# Interface changes in a nanobody designed against a FadR-family regulator

The target is a DNA-binding transcriptional regulator of the FadR family from Actinomycetes, or possibly one domain of it. The site combines helical surface with adjoining loops, and the binder is a nanobody (VHH).

Target sequence: MTSPDPAAGGHLERSALGSRVTDLFRAQITDGAWPVGSKIPVEAELVAWSGAGRNTVREAIGSLVQAGLLRREQGRGTFVVSTSDVSASMSRRAASIPRREGLELRLVLDAAAARIAAGRRDEADVTTLLELVRARQEAWVSGDEAARVQADSALHLAVVRATHNTLLVEVYAGLLSVFEEVLVDDVASETDHLAQLHQDLVDAIVAQDGTGAADTMSALLQPMIDELG

Starting nanobody: QLQLQESGPGLVKPSETLSLTCTVSGGPVLSGNYQFGWIRQPPGKGLEWIGHISFRGLIFYNPSLENRVTISVDTSKNQFSLKLSSVTAADTAVYYCARSEIPSFKFEHRGQGTLVTVSS

Predicted complex (target, then binder):
């Protein structure tokens, strides 16, 4: 329980107020009142609105810039660039990851997520997974490589969402663009066998077969890793 | 045309709960582009944001007041309310209900305001 009198407190109470102002501003980003791409109110307006001191507001905004949610553009203002500081941190970390390491990380995350999803998925997850595996097959038949990558990523992200582990979803989402780049070189070579393995993955999750889901995910990704010798 | 009208007692005893209602006419209290909230102006001081209802119906409070404040919405009456508990003389102010358009938080569209005095 936090003290209600931050103006009378010491360093700890000022830190608590600063954290609460930071959380208030972060909530505007995550709630959508400050949409991605939009300019946030200027410092003077945030001071007037929040009632917090100028230094407190400046520090809160600086914290959100450092976390990767906001970006200052000199002369133009401060803009929203991401709704998740966890995802932003992961995306920055993964920007130069070697292909083998990216595939190995994807294998670890996707196989574990598939196992967990099989045990936790609800009926809305089932509906989504069945729709997305169909959409993936349709994208592969179309021959459009960008559509193939997009459909594959949507399916695997939905598997991770079916774990109902919010932090795992945030971490995975931040890595998604790296995983998509790793996949681009392989999309033209997919076989009927690999298409069937994606259907098998979804079927295993629907059937709540965690071991089957994890093994299917390993069967999808391990050969790609092995070929990188 | 949107109109906001504050109502409630103008005198509240120390340690009791201040309670106000805002009646909104000319538009819905929950709307995709607008946020509705409570601000106050203590005598001789500037405006202080108390809290607001987001366009999605989430409620946010000024961190310095959040332990004492409750805002609620009644969409059937197109009203929203303020309760501020454990009041002291420092809570004497003109209270306004107000609207702001996102992403702005200026709350420039305000009711007439109602003076609430905290006194024995």
């Amino acid at each position: 329980m936090t003290s209600p009198d931050p103006a009378a407190g010491g360093h700890l109470e000022r830190s608590a107020l600063g954290s609460r102002v930071t959380d208030l501003f972060r909530a505007q980003i995550t709630d959508g009142a400050w949409p991605v791409g939009s300019k946030i109110p200027v410092e003077a307006e945030l001071v007037a609105w929040s009632g917090a001191g100028r230094n407190t507001v400046r520090e809160a905004i600086g914290s959100l810039v450092q976390a990767g949610l906001l970006r200052r553009e000199q002369g133009r203002g401060t803009f929203v660039v991401s709704t998740s500081d966890v995802s932003a941190s992961m995306s920055r970390r993964a920007a130069s990851i070697p292909r083998r390491e990216g595939l190995e990380l994807r294998l670890v995350l996707d196989a574990a997520a598939a196992r967990i999803a099989a045990g936790r998925r609800d009926e809305a997850d089932v509906t989504t997974l069945l729709e997305l595996v169909r959409a993936r097959q349709e994208a592969w038949v179309s021959g459009d490589e960008a559509a193939r990558v997009q459909a594959d990523s949507a399916l695997h992200l939905a598997v991770v969402r079916a774990t109902h582990n919010t932090l795992l979803v945030e971490v995975y989402a931040g890595l998604l663009s790296v995983f998509e780049e790793v996949l681009v070189d392989d999309v033209a070579s997919e076989t009927d066998h690999l298409a069937q393995l994606h259907q098998d993955l979804v079927d295993a999750i629907v059937a709540q077969d965690g071991t089957g889901a994890a093994d299917t995910m390993s069967a999808l990704l391990q050969p790609m890793i092995d070929e990188l010798g | 045309q949107l109109q906001l009208q504050e109502s409630g007692p103008g005198l509240v005893k120390p340690s009791e709960t201040l309670s106000l209602t805002c009646t909104v006419s000319g538009g819905p209290v929950l709307s995709g582009n607008y946020q509705f909230g409570w601000i106050r102006q203590p005598p001789g001081k500037g405006l202080e944001w108390i809290g607001h209802i987001s366009f999605r119906g989430l409620i946010f409070y000024n961190p310095s007041l959040e332990n004492r404040v409750t805002i609620s919405v009644d969409t059937s009456k197109n009203q929203f309310s303020l309760k501020l508990s454990s009041v002291t003389a420092a809570d004497t102010a003109v209270y306004y209900c107000a609207r702001s358009e996102i992403p702005s938080f200026k709350f420039e569209h305000r009711g007439q305001g109602t003076l609430v005095t905290v006194s024995s």

Numbering is sequential along each chain and follows no antibody scheme. The target's helices present Arg20, Leu24, Ala27, Gln28, Asp31, Glu45 and Trp49, and its loops present Gly32, Ala33, Trp34 and Pro41. All structures and binding outcomes are computed predictions, not measurements. Each step is compared with the parent sequence, meaning the best design up to that point.

## The CDR2 and CDR3 contact surface

Step 1 makes F60Y in CDR2, where Phe60 rests against target Leu24, Ala27 and Asp31. In silico, the change should raise affinity, and it is carried forward. Tyr60 keeps the Leu24 and Ala27 contacts, though not the one with Asp31. The ring presumably preserves nonpolar packing while its hydroxyl suits the polar edge of the patch.

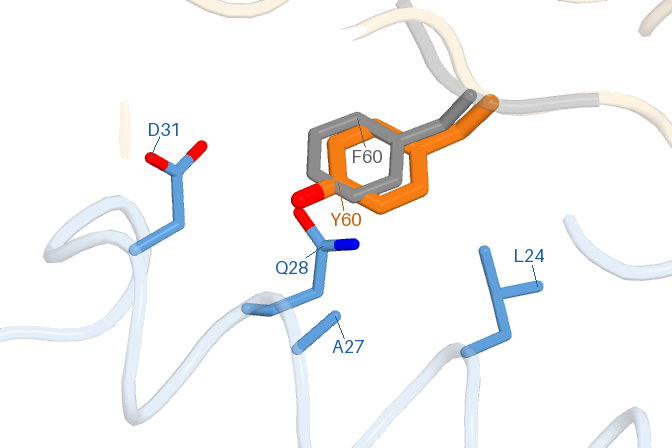
F60Y, with the old side chain in gray, the new one in orange, and target Leu24, Ala27, Gln28 and Asp31 in blue. Each close-up shows one of several predicted models, with close polar atoms joined by dashes; a bond that most other predictions lack is treated as absent in the text.

Step 2 introduces F105D in CDR3, replacing a ring that lies against target Gln28, Trp34 and Trp49. Relative to the parent sequence, this variant probably binds far worse, and it is discarded. It cannot be placed reliably on the target. A likely cause is the cost of burying a carboxylate beside two tryptophans.

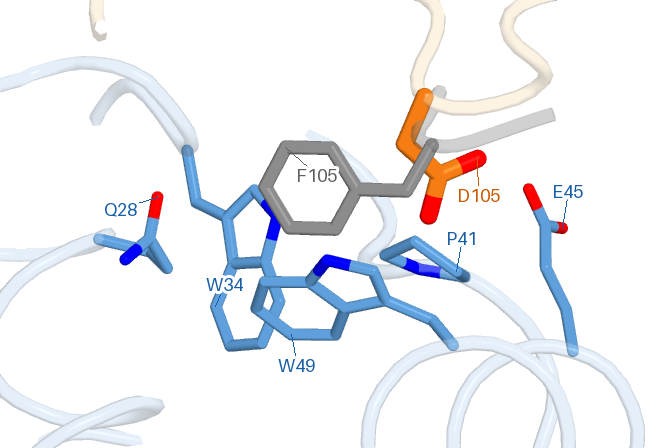
F105D laid onto the parent's pose, with target Gln28, Trp34, Pro41, Glu45 and Trp49.

Step 3 combines R56I and Y60W in CDR2. Arg56 forms a salt bridge with target Asp31 and a hydrogen bond to its backbone, while Tyr60 touches target Leu24 and Ala27. With both changes in place, the nanobody is predicted to bind far worse, and neither is kept. No dependable pose emerges. Loss of the charge pair or crowding by the indole could be responsible, but the two are not separated.

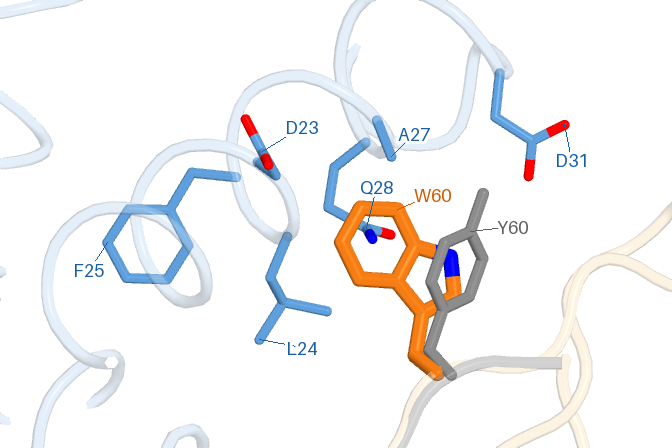
Y60W laid onto the parent's pose, near target Leu24, Ala27, Gln28 and Asp31.

## CDR2 beside target Asp31 to Ala33

Step 4 makes F55R, removing a ring that covers target Gly32 and Ala33. The modeled hold on the target loosens, so Phe55 stays. Arg55 forms a hydrogen bond to the Gly32 backbone, but binder Arg56 loses its bond to the Asp31 backbone. The new polar contact apparently cannot replace a flat ring lying over these small residues.

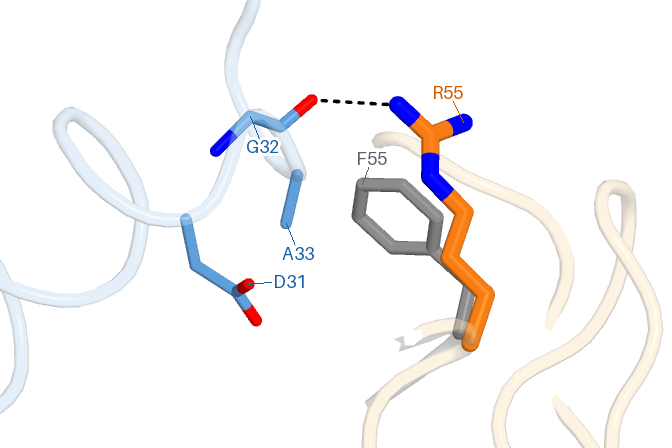
F55R beside target Asp31, Gly32 and Ala33.

Step 5 replaces the same ring through F55V. This change is expected to lower affinity and is not retained. Val55 only grazes target Asp31, and binder Arg56 again loses its hydrogen bond to the target backbone. Valine is probably too short to cover the loop.

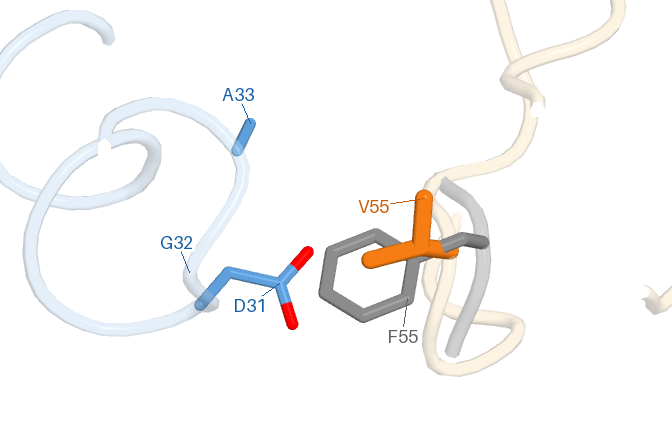
F55V beside target Asp31, Gly32 and Ala33.

Step 6 introduces L58N, where Leu58 leans on target Asp31. For this variant, predicted binding improves, and Asn58 enters the parent sequence. It stays against Asp31 and adds a hydrogen bond to it, while binder Tyr60 also comes into contact with that residue. An amide is plausibly a better neighbor for a carboxylate than a hydrocarbon is.

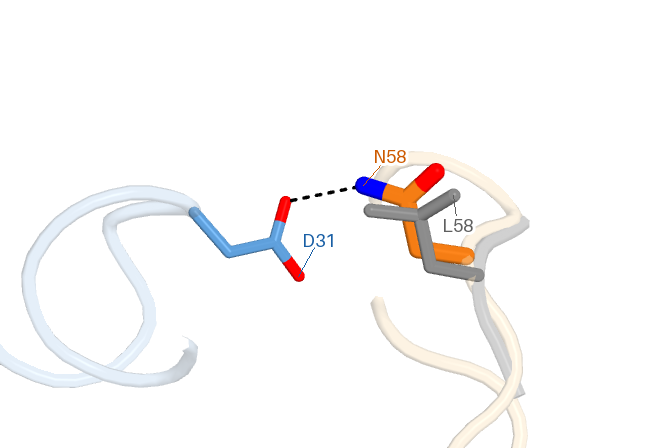
L58N beside target Asp31.

## CDR3 and CDR2 at the helix–loop junction

Step 7 makes I102P in CDR3, where Ile102 contacts target Ala33. In silico, this should raise affinity, and the change is kept. Pro102 touches the same alanine, so the contacts do not explain the gain. Proline may restrict CDR3 to a shape that fits the site.

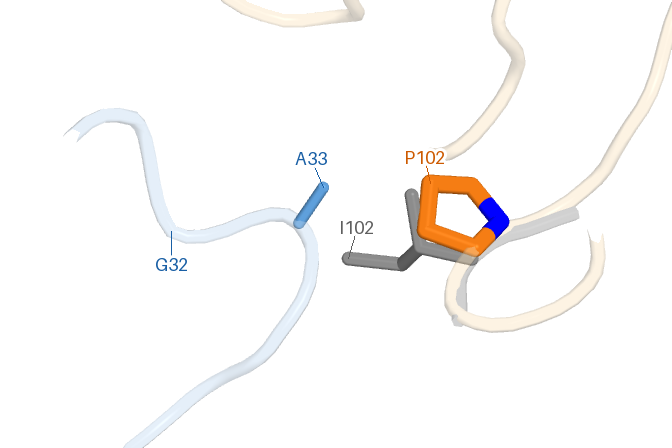
I102P beside target Gly32 and Ala33.

Step 8 makes R56N, replacing the arginine that packs against target Asp31 and pairs with its charge. Relative to the parent sequence, the variant is predicted to bind far worse and is dropped. Asn56 offers Asp31 a hydrogen bond instead. Binder Pro63 gains contact with target Leu24, but binder Asn58 and Phe105 lose their packing on target Asp31 and Ala33, respectively. A neutral bond seems a poor substitute for the salt bridge.

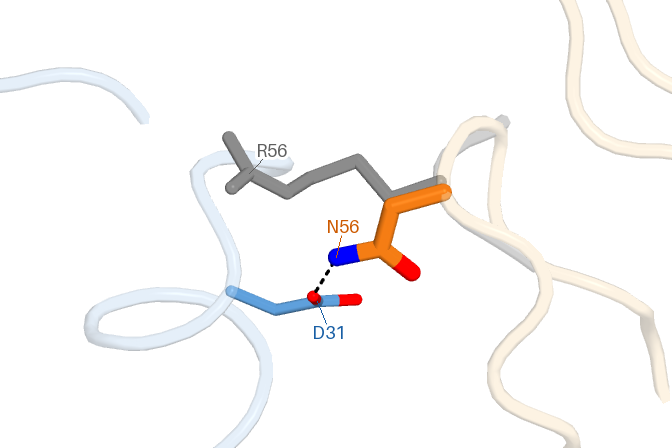
R56N beside target Asp31.

Step 9 replaces the same Asp31-facing arginine through R56S. With serine in place, the nanobody is expected to bind worse, so Arg56 remains. Ser56 also forms a hydrogen bond to target Asp31, again suggesting that arginine's charge or reach matters. Neighboring contacts survive, which may explain why the penalty is smaller than for asparagine.

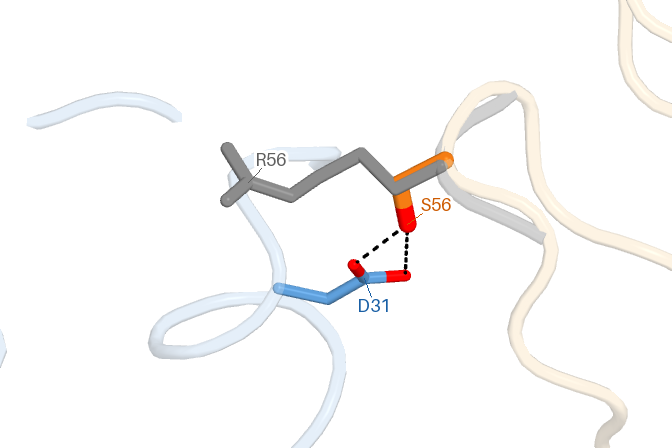
R56S beside target Asp31.

## The surface around target Trp34, Glu45 and Trp49

Step 10 pairs P103F with F105M. Pro103 lightly brushes target Ala33, Trp34, Lys39, Pro41 and Glu45. Phe105 sits against target Gln28, Ala33, Trp34 and Trp49, with a hydrogen bond from its backbone to Glu45. With these changes, the predicted hold loosens greatly, and both are discarded. Phe103 meets target Pro35, and Met105 keeps most of the old contacts, but neither it nor binder Pro102 packs on Ala33. Removing a proline may reshape the loop, although either change could carry the penalty.

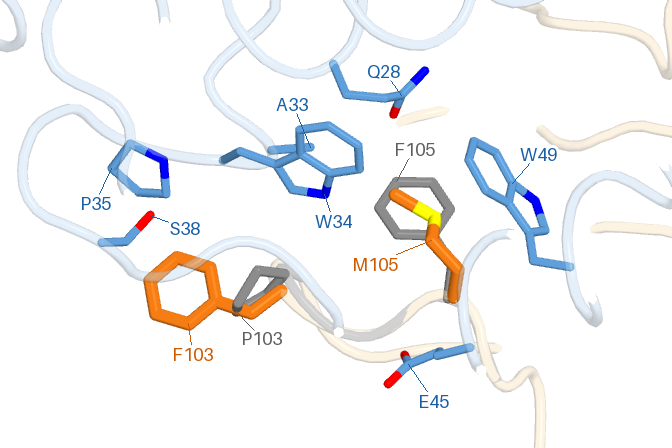
P103F and F105M, with the old binder laid onto the new pose, near target Gln28, Ala33, Trp34, Pro35, Glu45 and Trp49.

Step 11 introduces S104H at a serine that scarcely reaches target Glu45. The change is expected to leave affinity about the same, and Ser104 is retained. His104 packs against Glu45 and forms a hydrogen bond with it, and the binder's Pro103 backbone bonds to target Trp34. However, binder Phe105 loses target Ala33. That loss, or the cost of stripping water from polar groups, may offset the new bonds.

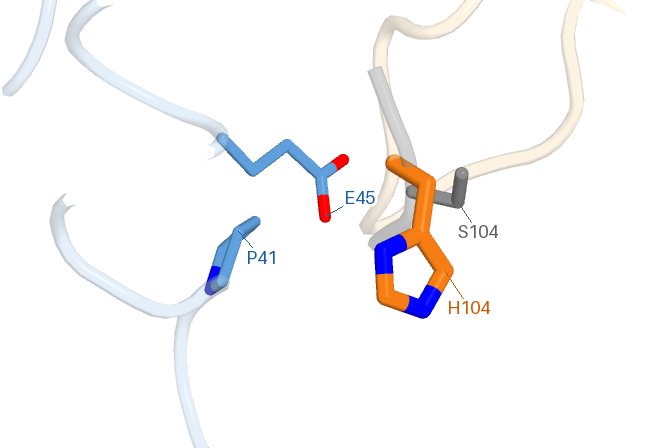
S104H beside target Pro41 and Glu45.

Step 12 makes H52I in CDR2, where His52 lies against target Trp49. For this variant, computed binding deteriorates sharply, and the parent sequence stands. Ile52 still touches that tryptophan, but binder Phe105 loses both its contact with target Ala33 and its backbone bond to Glu45. The branched side chain may disturb the seating of CDR3.

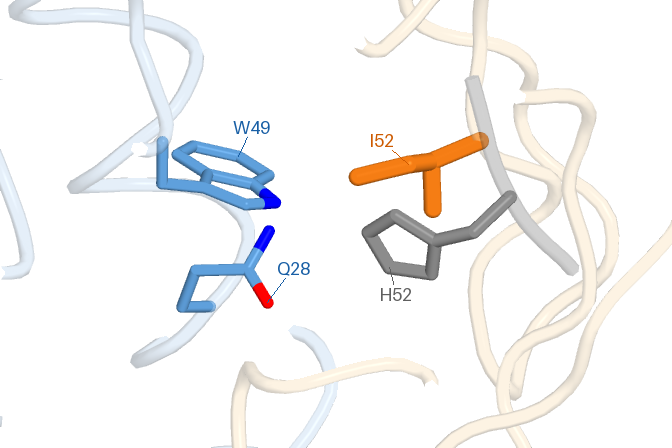
H52I beside target Gln28 and Trp49.

## Binder residues around target Ala33

Step 13 introduces P102E at the proline resting on target Ala33. In silico, this should lower affinity greatly, and it is not kept. The resulting pose is too uncertain for contacts to be assigned. Because isoleucine is also accommodated here, a charge beside a nonpolar contact is a likelier cause than lost rigidity alone.

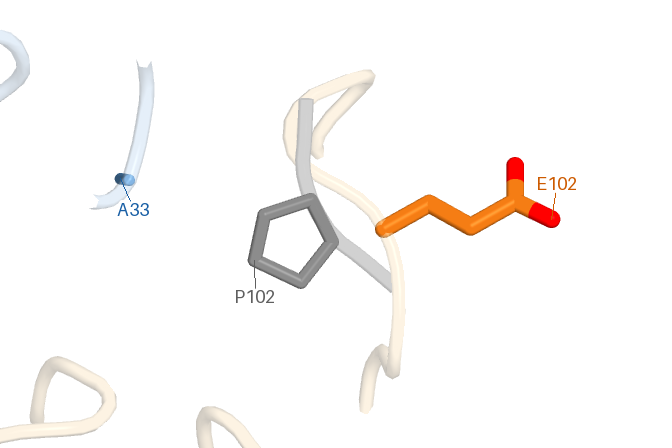
P102E beside target Ala33.

Step 14 combines F55H and F105V. Phe55 covers target Gly32 and Ala33, while Phe105 contacts target Gln28, Ala33, Trp34, Trp49 and, through its backbone, Glu45. Relative to the parent sequence, the variant is predicted to bind better, and both changes are kept. His55 spans target Asp31 to Ala33, and Val105 rests on target Pro41 and Trp49. Binder Pro103 gains packing and a backbone hydrogen bond with target Trp34, and binder Lys106 regains a salt bridge to Glu45 seen in the starting design. Histidine preserves a flat ring and valine may let CDR3 settle closer, but neither can be credited alone.

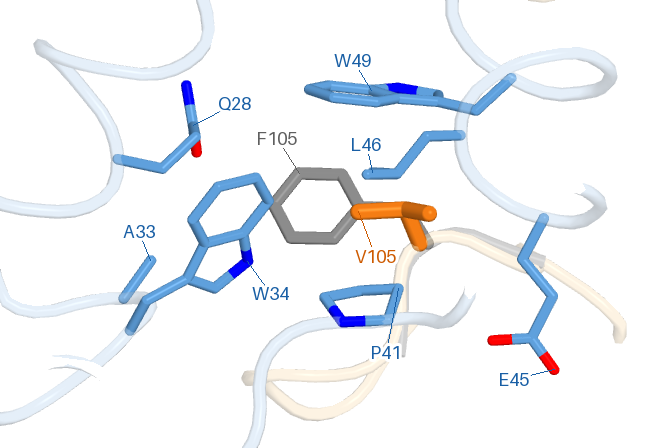
F105V among target Gln28, Ala33, Trp34, Pro41, Glu45, Leu46 and Trp49.

## The assembled interface

The best design comes from step 14 and carries F55H, L58N, F60Y, I102P and F105V. It is predicted to bind far better than the starting nanobody, and its interface is modeled with confidence.

Final sequence: QLQLQESGPGLVKPSETLSLTCTVSGGPVLSGNYQFGWIRQPPGKGLEWIGHISHRGNIYYNPSLENRVTISVDTSKNQFSLKLSSVTAADTAVYYCARSEPPSVKFEHRGQGTLVTVSS

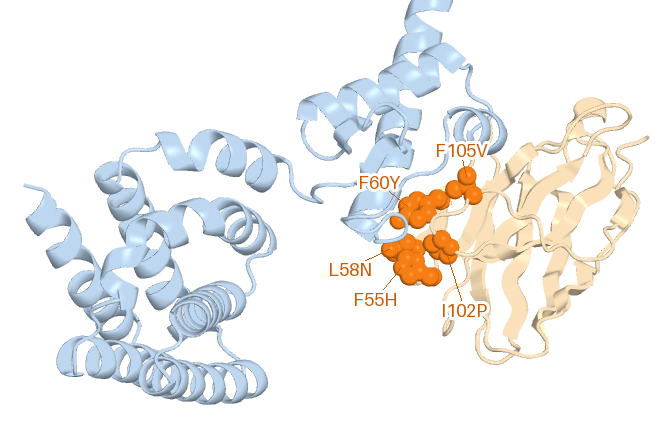
The final complex, with the target in pale blue, the binder in pale orange, and side chains that differ from the start as orange spheres.

The predictions favor a CDR2 that surrounds target Asp31 with polar partners: Ser54, Asn58 and Tyr60 form hydrogen bonds to it, and Tyr60 also covers target Leu24 and Ala27. Arginine is preferred at binder position 56, although the final model shows packing there without the earlier salt bridge. A flat ring suits position 55 over the target loop, and histidine suits position 52 against target Trp49.

In CDR3, the favored arrangement has prolines at 102 and 103 against target Ala33 and Trp34, a nonpolar residue at 105, and Lys106 paired with target Glu45. The binder's framework residues Trp49, Pro63 and Glu66, which are not varied, extend the interface toward target Leu17, Arg20 and Leu24. The predictions disfavor acidic residues at binder positions 102 and 105, short neutral residues at 56, arginine or valine at 55, and isoleucine at 52.